# Fitting a nanobody to a BetI-type repressor protein

Our starting design is a nanobody that lays all three CDR loops against a largely helical target, a protein with a BetI-type transcriptional repressor C-terminal domain from an Actinomycetota bacterium. CDR1 covers a hydrophobic patch around target F47, CDR2 rests beside target W39, and CDR3 spans target N71, R78, L90 and E94.

Target sequence: MRYLVEEDVAYQKVWLELQALAWSQPGLRERVARVHGEWRGVLLEAFERARVEHSIDIPVGVLVTLVTTFNEGVILNRASGISDGHAELLEWIERWLGDGDRGAQ

Starting nanobody: QVQLQESGGGLVQAGGSLRLSCAASGRFLILITMGWFRQAPGKEREFVTAISLPGGSTNYADSVKGRFTISRDNAKNTAYLQMNSLKPEDTAVYYCAGTILMGSLKEEDVQYWGQGTQVTVSS

Predicted starting complex, target first:
């Protein structure tokens, strides 16, 4: 039995593995796309509310795509023991999003 | 800059309940994962619970599973921790924590910490 690390992050790894399998399985590809669309919809709604409340002049689609793409990359890399640059990029994203409208800063 | 403010701590008798709140405010940022850590006197800070978007998946330390429930209200940018069946061992300063990382609330991944709120459970 493999070390329990997979159980600690099992849902994230299973999601990535399903995406990889979907490349060759059309039925699975459609299901993966539906789940992704549902998750993106939740994030789009939440980020639009935050953007409006704080008067941030960044398109909501850009914010959601940035955050989701960054997260998927981090998950994939960490599953392979790679963490180079993640902390630095996270700090940059934090500063950039915290100062989302440079003129309003 | 995102700021986290806890509220709801206090003194309660064993077997009682408390509800903690953590409001995220400041400039922009929806936190993908919010949660709580706690630190009892003389002990290391330990993970208690986290809730992640999308879907609201939750994770609990074994010591609180079944007694504590985390939830969040994204419209208010607020997380809640309902603590039931409290024990003296739950006495600690509870720190709200947040990050834009999904599903992971390891201490090294926390971007924002609250100031902490004291929870004291008397026997």
């Amino acid at each position: 039995m493999r070390y329990l690390v997979e159980e600690d992050v099992a849902y994230q790894k299973v999601w990535l593995e399903l995406q990889a399998l979907a490349w060759s399985q059309p039925g699975l590809r459609e299901r993966v796309a539906r789940v992704h669309g549902e998750w993106r919809g939740v994030l789009l709604e939440a980020f639009e509310r935050a953007r409006v409340e704080h008067s941030i002049d960044i398109p909501v689609g850009v914010l959601v795509t940035l955050v989701t793409t960054f997260n998927e990359g981090v998950i994939l890399n960490r599953a392979s023991g790679i963490s180079d640059g993640h902390a630095e990029l996270l700090e940059w994203i934090e500063r950039w999003l915290g100062d989302g409208d440079r003129g309003a800063q | 800059q995102v700021q986290l403010q806890e509220s709801g701590g206090g003194l309660v008798q064993a077997g009682g309940s408390l509800r903690l709140s953590c409001a995220a405010s400041g400039r922009f940022l929806i936190l993908i994962t919010m949660g709580w850590f706690r630190q009892a006197p003389g002990k290391e800070r330990e993970f208690v619970t986290a809730i992640s978007l999308p879907g609201g998946s939750t994770n609990y330390a074994d010591s609180v599973k079944g007694r504590f429930t985390i939830s969040r209200d994204n419209a208010k940018n607020t997380a809640y921790l309902q603590m039931n069946s409290l024990k003296p061992e739950d006495t600690a300063v509870y720190y709200c924590a947040g990050t834009i990382l999904m599903g992971s609330l390891k201490e090294e991944d926390v971007q924002y910490w609250g100031q902490g709120t004291q929870v004291t459970v008397s026997s």

Numbering is sequential along each chain, without an antibody scheme. All structures and binding outcomes here come from computation, not measurement. Each trial mutates the nanobody's best version so far, the template, and is compared with it.

## The hydrophobic face around target F47

Problem 1. Binder I32 packs against target F47 and V67, while binder Y112 hydrogen-bonds to target E94. Would I32F+Y112K be expected to hurt the binder's grip?

Solution. Yes, predicted binding weakens. F32 also reaches target L43, but the pose shifts, binder L53 loses that same leucine, and K112 finds no stable partner. Crowding or the missing hydrogen bond could be responsible.

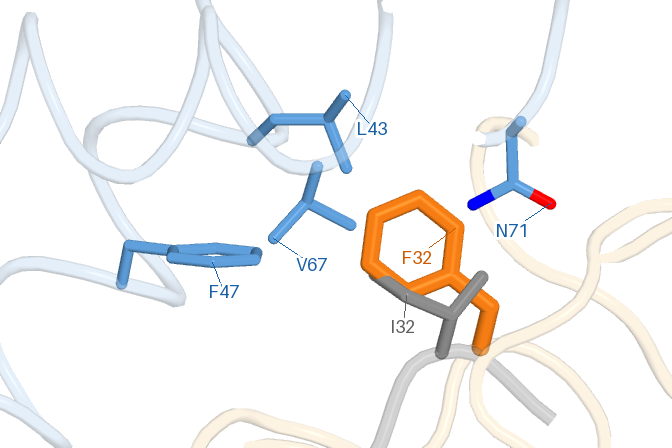
I32F near target L43, F47 and V67, with the old side chain gray, the new one orange and target residues blue. Here and below, any dashes link polar atoms that lie close in one sampled model; the description keeps to bonds found in a majority of the models.

Problem 2. Binder P54 sits on target W39 and V42, and binder Q111 on target L90. True or false: P54W+Q111F costs predicted binding.

Solution. True, modelled binding drops. F111 adds target I93 and E94, but W54 only grazes target Y3 and L43, and the shifted binder loses some CDR1 packing. Tryptophan may be too bulky for proline's seat.

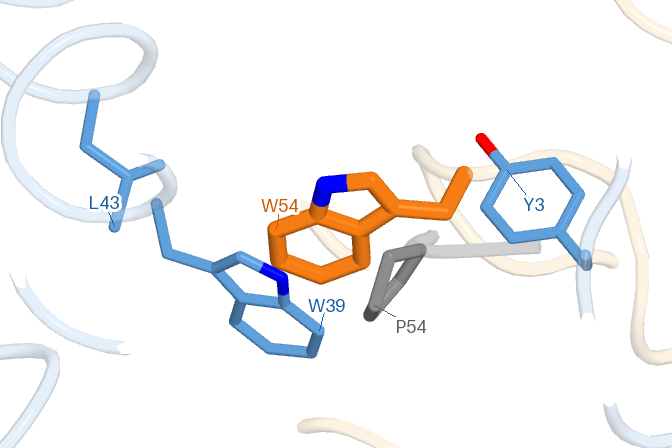
P54W near target Y3, W39 and L43, with the old binder overlaid on the new pose.

Problem 3. Binder F28 nestles among target F47, A50, I56, L63 and L97. Claim: F28T is a better predicted binder than the template. Agree or disagree?

Solution. Disagree; it comes out about equal, so the template stays. T28 merely brushes target A50 and H54, but binder L29 takes over target F47 and L63, which probably compensates for the missing ring.

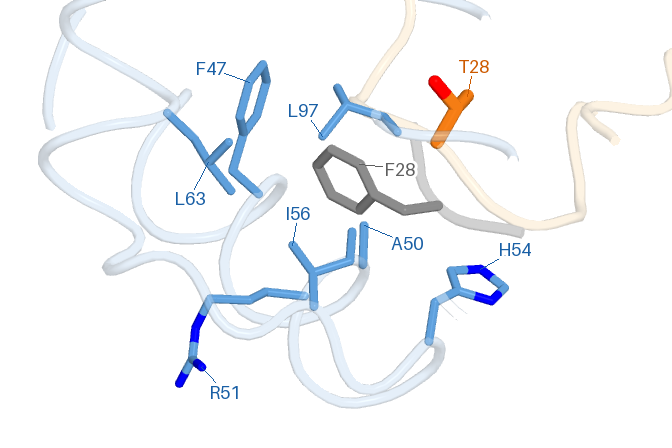
F28T near target F47, A50, H54 and L63.

Problem 4. Binder I32 touches target F47 and V67, P54 target W39 and V42, I100 target N71 and L90, and Y112 target E94. With I32V+P54F+I100L+Y112K, is modelled binding tightened or loosened?

Solution. Greatly loosened, by the look of it. No reliable pose emerges, so contacts cannot tell us which mutation matters.

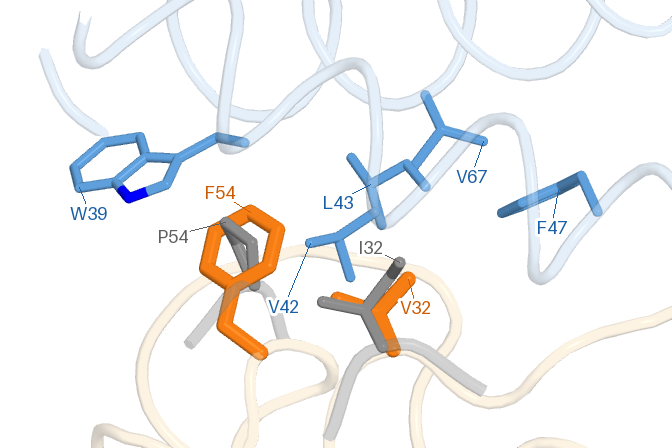
P54F and I32V overlaid on the template's pose near target W39, V42, F47 and V67.

## The CDR3 tip and the flanking loops

Problem 5. Binder S104 has no consistent target contact. Would S104P hurt the predicted grip?

Solution. No, binding should hold steady, and the template stays. P104 meets target D8 while binder F28 loses target I56, perhaps an even trade.

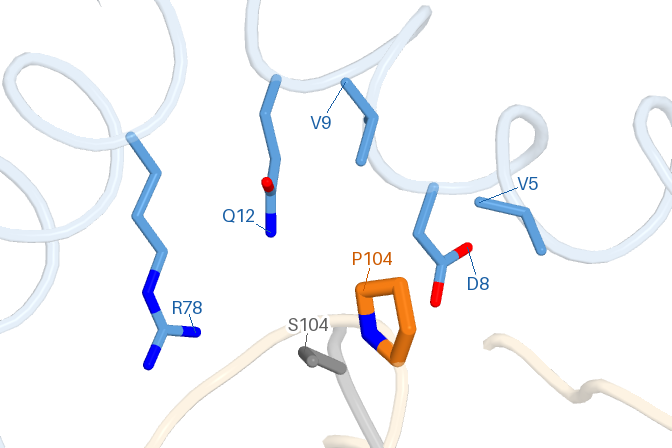
S104P near target V5, D8 and V9.

Problem 6. Binder I30 covers target A46 and F47, L53 target L43, P54 target W39 and V42, and L101 target F70 and L90. True or false: I30R+L53I+P54D+L101R costs predicted binding.

Solution. True, the predicted loss is large, with no dependable pose. Charged side chains probably suit these oily surfaces poorly, since burying a charge means stripping away its water.

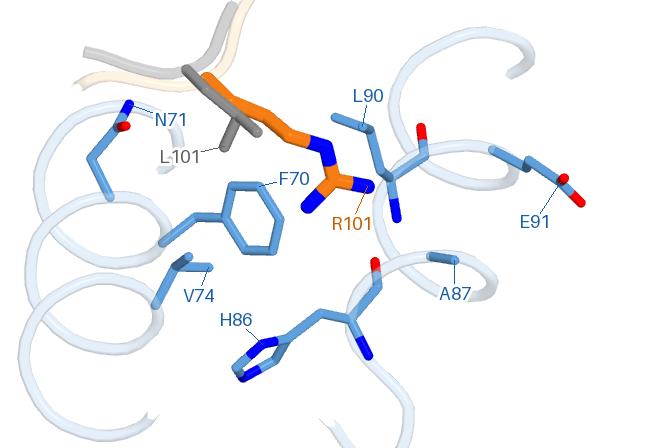
L101R overlaid on the template's pose near target F70, V74 and L90.

Problem 7. Binder G26 makes a backbone hydrogen bond to target H54. Binder L53 touches target L43, P54 target W39 and V42, and Y112 target E94. Claim: G26R+L53D+P54E+Y112E improves predicted binding. Agree or disagree?

Solution. Disagree; it should bind far worse, and its placement is uncertain. The CDR2 acids would face hydrophobic residues, and E112 might repel target E94, though no cause is isolated.

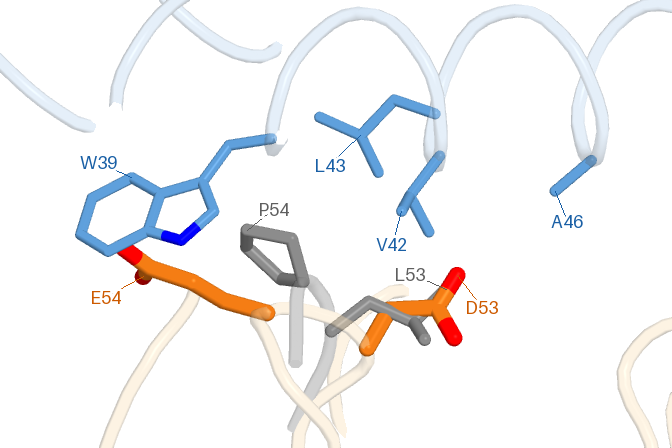
P54E and L53D overlaid on the template's pose near target W39, V42 and L43.

Problem 8. Binder I30 lies on target A46 and F47, and binder P54 on target W39 and V42. With I30P+P54T, is modelled binding tightened or loosened?

Solution. Tightened, it appears, and this becomes the template. Both positions keep their partners, and P30 adds target A50. The pose shifts: binder R27 gains target H54, L29 target F47, and L53 target A46, while binder F28 loses target I56. Compact side chains may let the loops settle better, but the pair shares the credit.

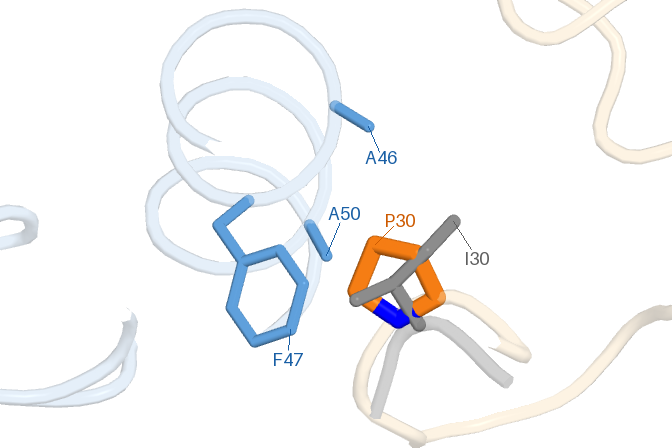
I30P near target A46, F47 and A50.

Problem 9. Binder F28 now only skims target A50, H54 and E94. Binder T54 touches target W39 and V42, L101 target F70 and L90, and Y112 target E94. Would F28Y+T54G+L101G+Y112N hurt the predicted grip?

Solution. Yes, modelled binding falls sharply, leaving no trustworthy pose. The glycines remove packing side chains and add flexibility, both plausible costs.

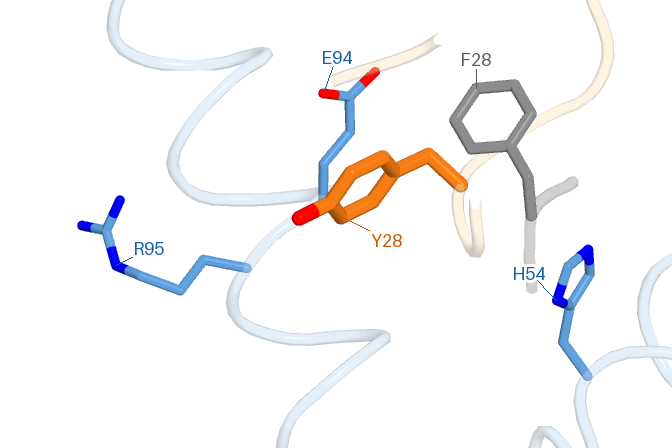
F28Y near target H54, E94 and R95.

Problem 10. Binder G56 has no regular partner on the target. True or false: G56K costs predicted binding.

Solution. False; modelled binding is about the same, and the template stays. K56 finds no partner either. The pose shifts, and binder R27 and L53 lose contacts, so the contacts do not explain the tie.

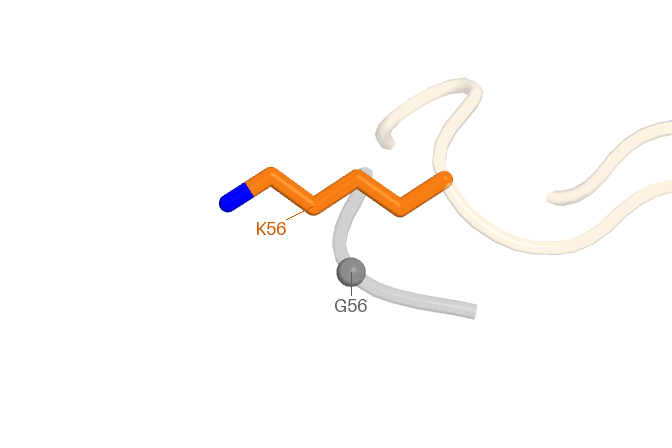
G56K, with no target residue close enough to draw.

## CDR3, from target D8 to E94

Problem 11. In this template, binder S104 touches and hydrogen-bonds to target D8. Claim: S104P makes a better predicted binder. Agree or disagree?

Solution. Agree, it is expected to bind better and becomes the template. P104 gives up the hydrogen bond but still packs on target D8. Meanwhile, binder S52 gains a hydrogen bond to target E6, and binder T54 reaches target Y3. Proline may stiffen CDR3 in a shape that helps only with P30 and T54 present, since it made no difference in trial 5.

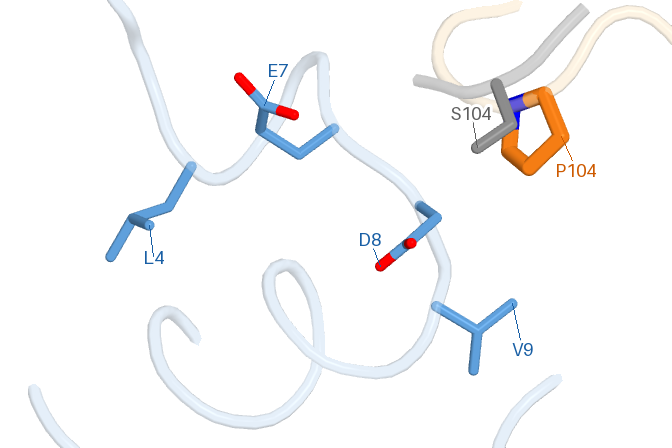
S104P near target E7, D8 and V9.

Problem 12. Binder Q111 rests on target L90 and hydrogen-bonds to target E94. With Q111N, is modelled binding tightened or loosened?

Solution. Much loosened, by all appearances. N111 hardly reaches either partner. Binder T54 gains target W39, but the newly won CDR2 contacts with target E6 and Y3 disappear. Asparagine offers the same amide one carbon shorter, so reach seems to matter.

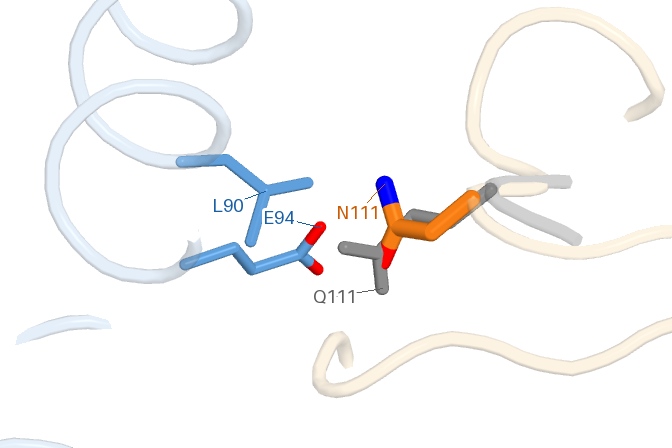
Q111N near target L90 and E94.

Problem 13. Binder M102 packs among target V5, W39 and N71, with a backbone hydrogen bond to N71. Would M102T hurt the predicted grip?

Solution. Yes, binding should weaken. T102 adds side-chain hydrogen bonds to target Q12 and N71 but loses target V5. Binder I32 also loses target V67, and binder S57 target E6 and E7. Methionine's long, flexible side chain probably fills this space better.

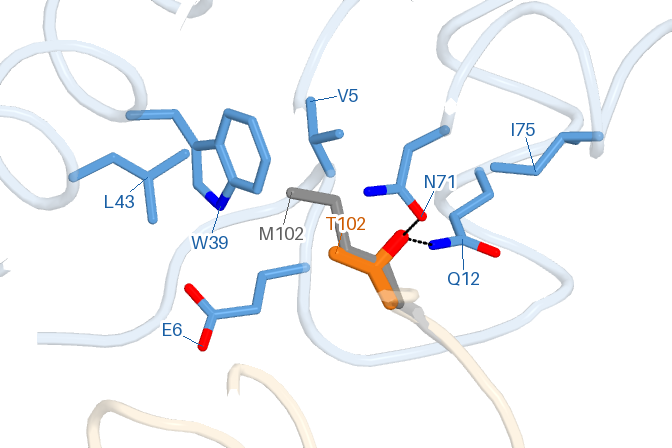
M102T near target V5, Q12, W39 and N71.

## The rims at target H54 and the N-terminus

Problem 14. Binder R27 leans on target H54, while binder F28 grazes target A50, H54 and I56. True or false: R27D+F28Y costs predicted binding.

Solution. True, modelled binding declines. D27 makes a backbone hydrogen bond to target H54, and Y28 packs on target H54, L97, G98 and D101, hydrogen-bonding to the last. Yet binder S52 loses its bond to target E6, and binder T54 loses target Y3. Gains at one rim may come at the other's expense.

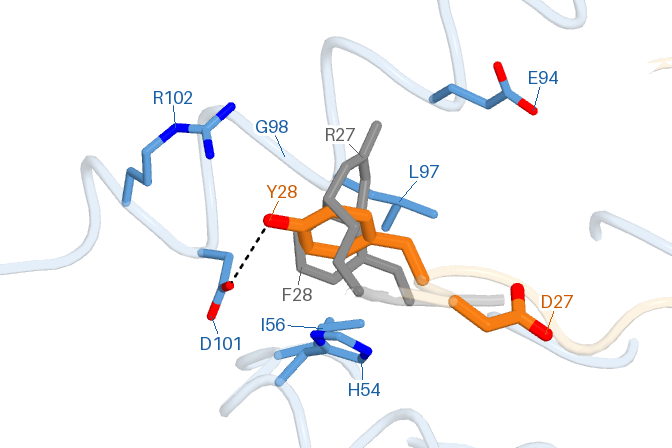
F28Y and R27D near target H54, L97, G98 and D101.

Problem 15. Binder G26 and R27 both contact target H54. Binder G56 skims target M1, R2 and E7, while binder S57 touches target E6 and hydrogen-bonds to E7. Claim: G26S+R27F+G56N+S57N improves predicted binding. Agree or disagree?

Solution. Disagree; it should bind worse. F27 takes over the backbone bond to target H54, but S26 and N57 make only glancing contacts and N56 no lasting ones. Binder S52 and T54 lose target E6 and Y3 respectively, so a looser CDR2 may be the cause.

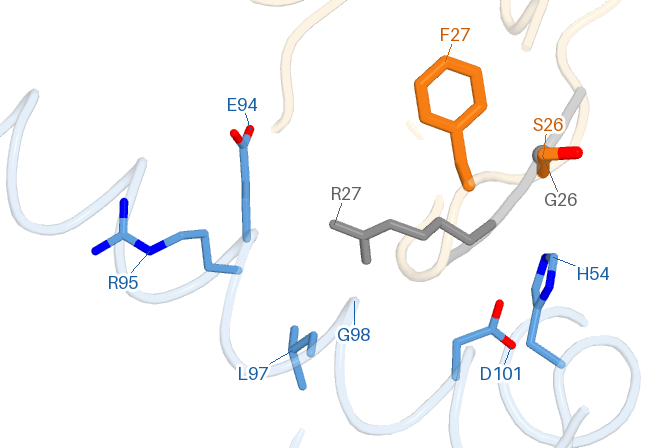
R27F and G26S near target H54, L97 and D101.

Problem 16. Binder S57 engages target E6 and E7, and binder G103 lightly touches target V5, E6, E7 and Q12. With S57R+G103D, is modelled binding tightened or loosened?

Solution. Severely loosened, it seems, with no credible pose. Arginine might suit those glutamates in charge yet lack room, and aspartate might repel them.

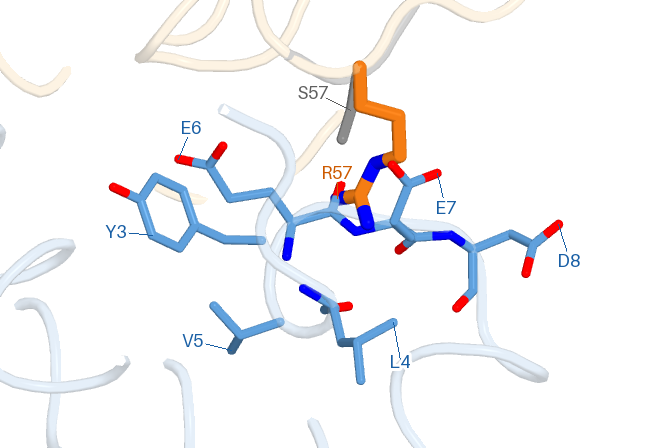
S57R overlaid on the template's pose near target V5, E6 and E7.

## The surface around target V67 and L90

Problem 17. Binder I32 packs against target F47 and V67, and binder L101 against target F70. Would I32F+L101V hurt the predicted grip?

Solution. Yes, the expected loss is large. F32 adds target L43, V101 adds target L90, and binder I100 gains target V67, but binder S52 and T54 again lose target E6 and Y3. The ring may wedge CDR2 away, consistent with trial 1, though I32F is never tested alone.

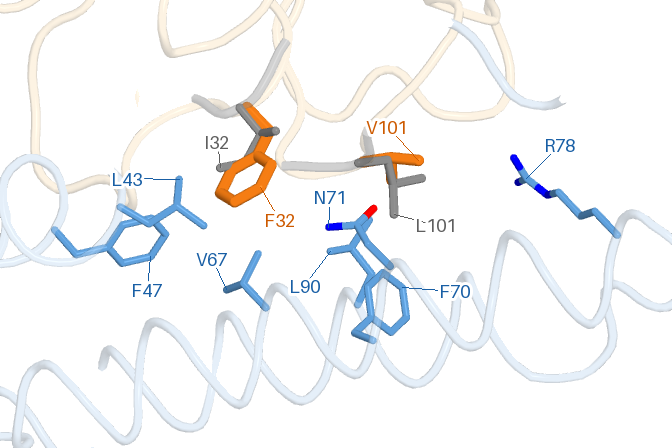
I32F and L101V near target L43, F47, V67, F70 and L90.

Problem 18. Binder F28 brushes target A50, H54 and I56, and binder G56 target M1, R2 and E7. Binder I100 touches target L90 and makes a backbone hydrogen bond to N71, while binder L101 touches target F70. True or false: F28T+G56K+I100L+L101I costs predicted binding.

Solution. False; it gains modelled binding and becomes the template. K56 packs against target M1 and R2, and I101 trades target F70 for L90. T28 and L100 keep their predecessors' contacts. Added N-terminal packing and a refitted CDR3 could both help, but no single mutation can claim the gain.

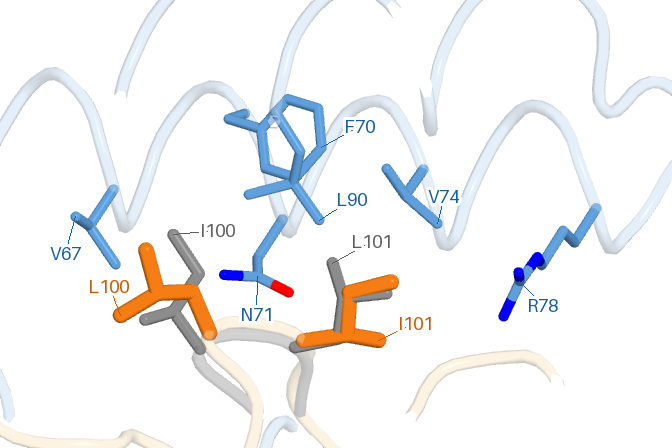
L101I and I100L near target F70, N71 and L90.

Problem 19. Binder P30 sits against target A46, F47 and A50. Claim: P30R is a better predicted binder. Agree or disagree?

Solution. Disagree; it is predicted to bind far worse, with no convincing pose. A long, charged side chain probably cannot fit this hydrophobic spot, which may also help explain trial 6.

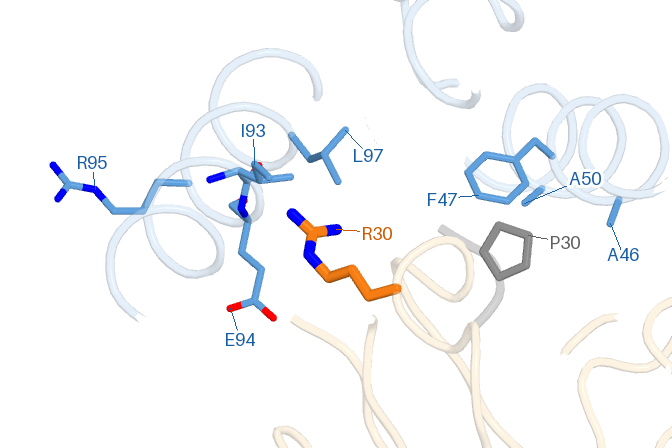
P30R overlaid on the template's pose near target A46, F47 and A50.

## What this target wants

The best design, from trial 18, carries F28T+I30P+P54T+G56K+I100L+L101I+S104P. It is predicted to bind far better than the start, with moderate confidence in the modelled interface.

Final nanobody: QVQLQESGGGLVQAGGSLRLSCAASGRTLPLITMGWFRQAPGKEREFVTAISLTGKSTNYADSVKGRFTISRDNAKNTAYLQMNSLKPEDTAVYYCAGTLIMGPLKEEDVQYWGQGTQVTVSS

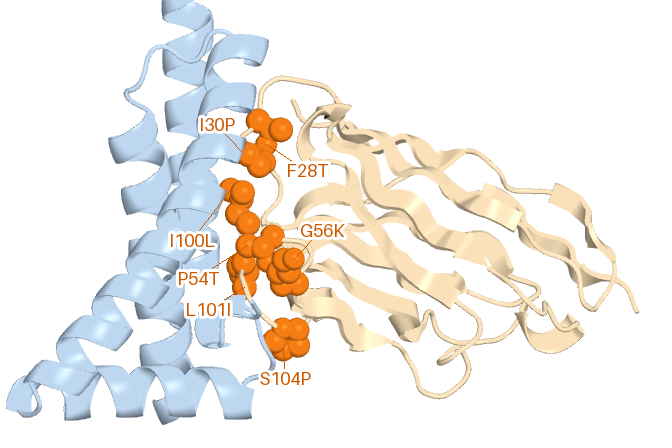
The final complex, with the target pale blue, the binder pale orange and side chains that differ from the start as orange spheres.

The predictions favor modestly sized hydrophobic side chains around target F47, supplied by binder L29, P30, I32 and L53. Binder position 28 needs no aromatic ring. At the neighboring rim, binder G26 hydrogen-bonds to target H54, and binder R27 forms a salt bridge with target D101.

Opposite that rim, they favor small hydroxyl side chains: binder S52, T54 and S57 hydrogen-bond to target E6 or E7. Several variants with weaker predicted binding lose part of this network despite gaining contacts elsewhere.

In CDR3, they favor aliphatic residues at 100 and 101 against target L90, methionine at 102 beside target N71, and, in this setting, proline at 104. Binder D109 pairs with target R78, and binder Q111 and Y112 reach target E94.

They argue against arginine at binder position 30 and against the shorter N111 and T102. More tentatively, because these mutations come in combinations, avoid aromatic rings at 32 and 54 and charges facing the hydrophobic patches.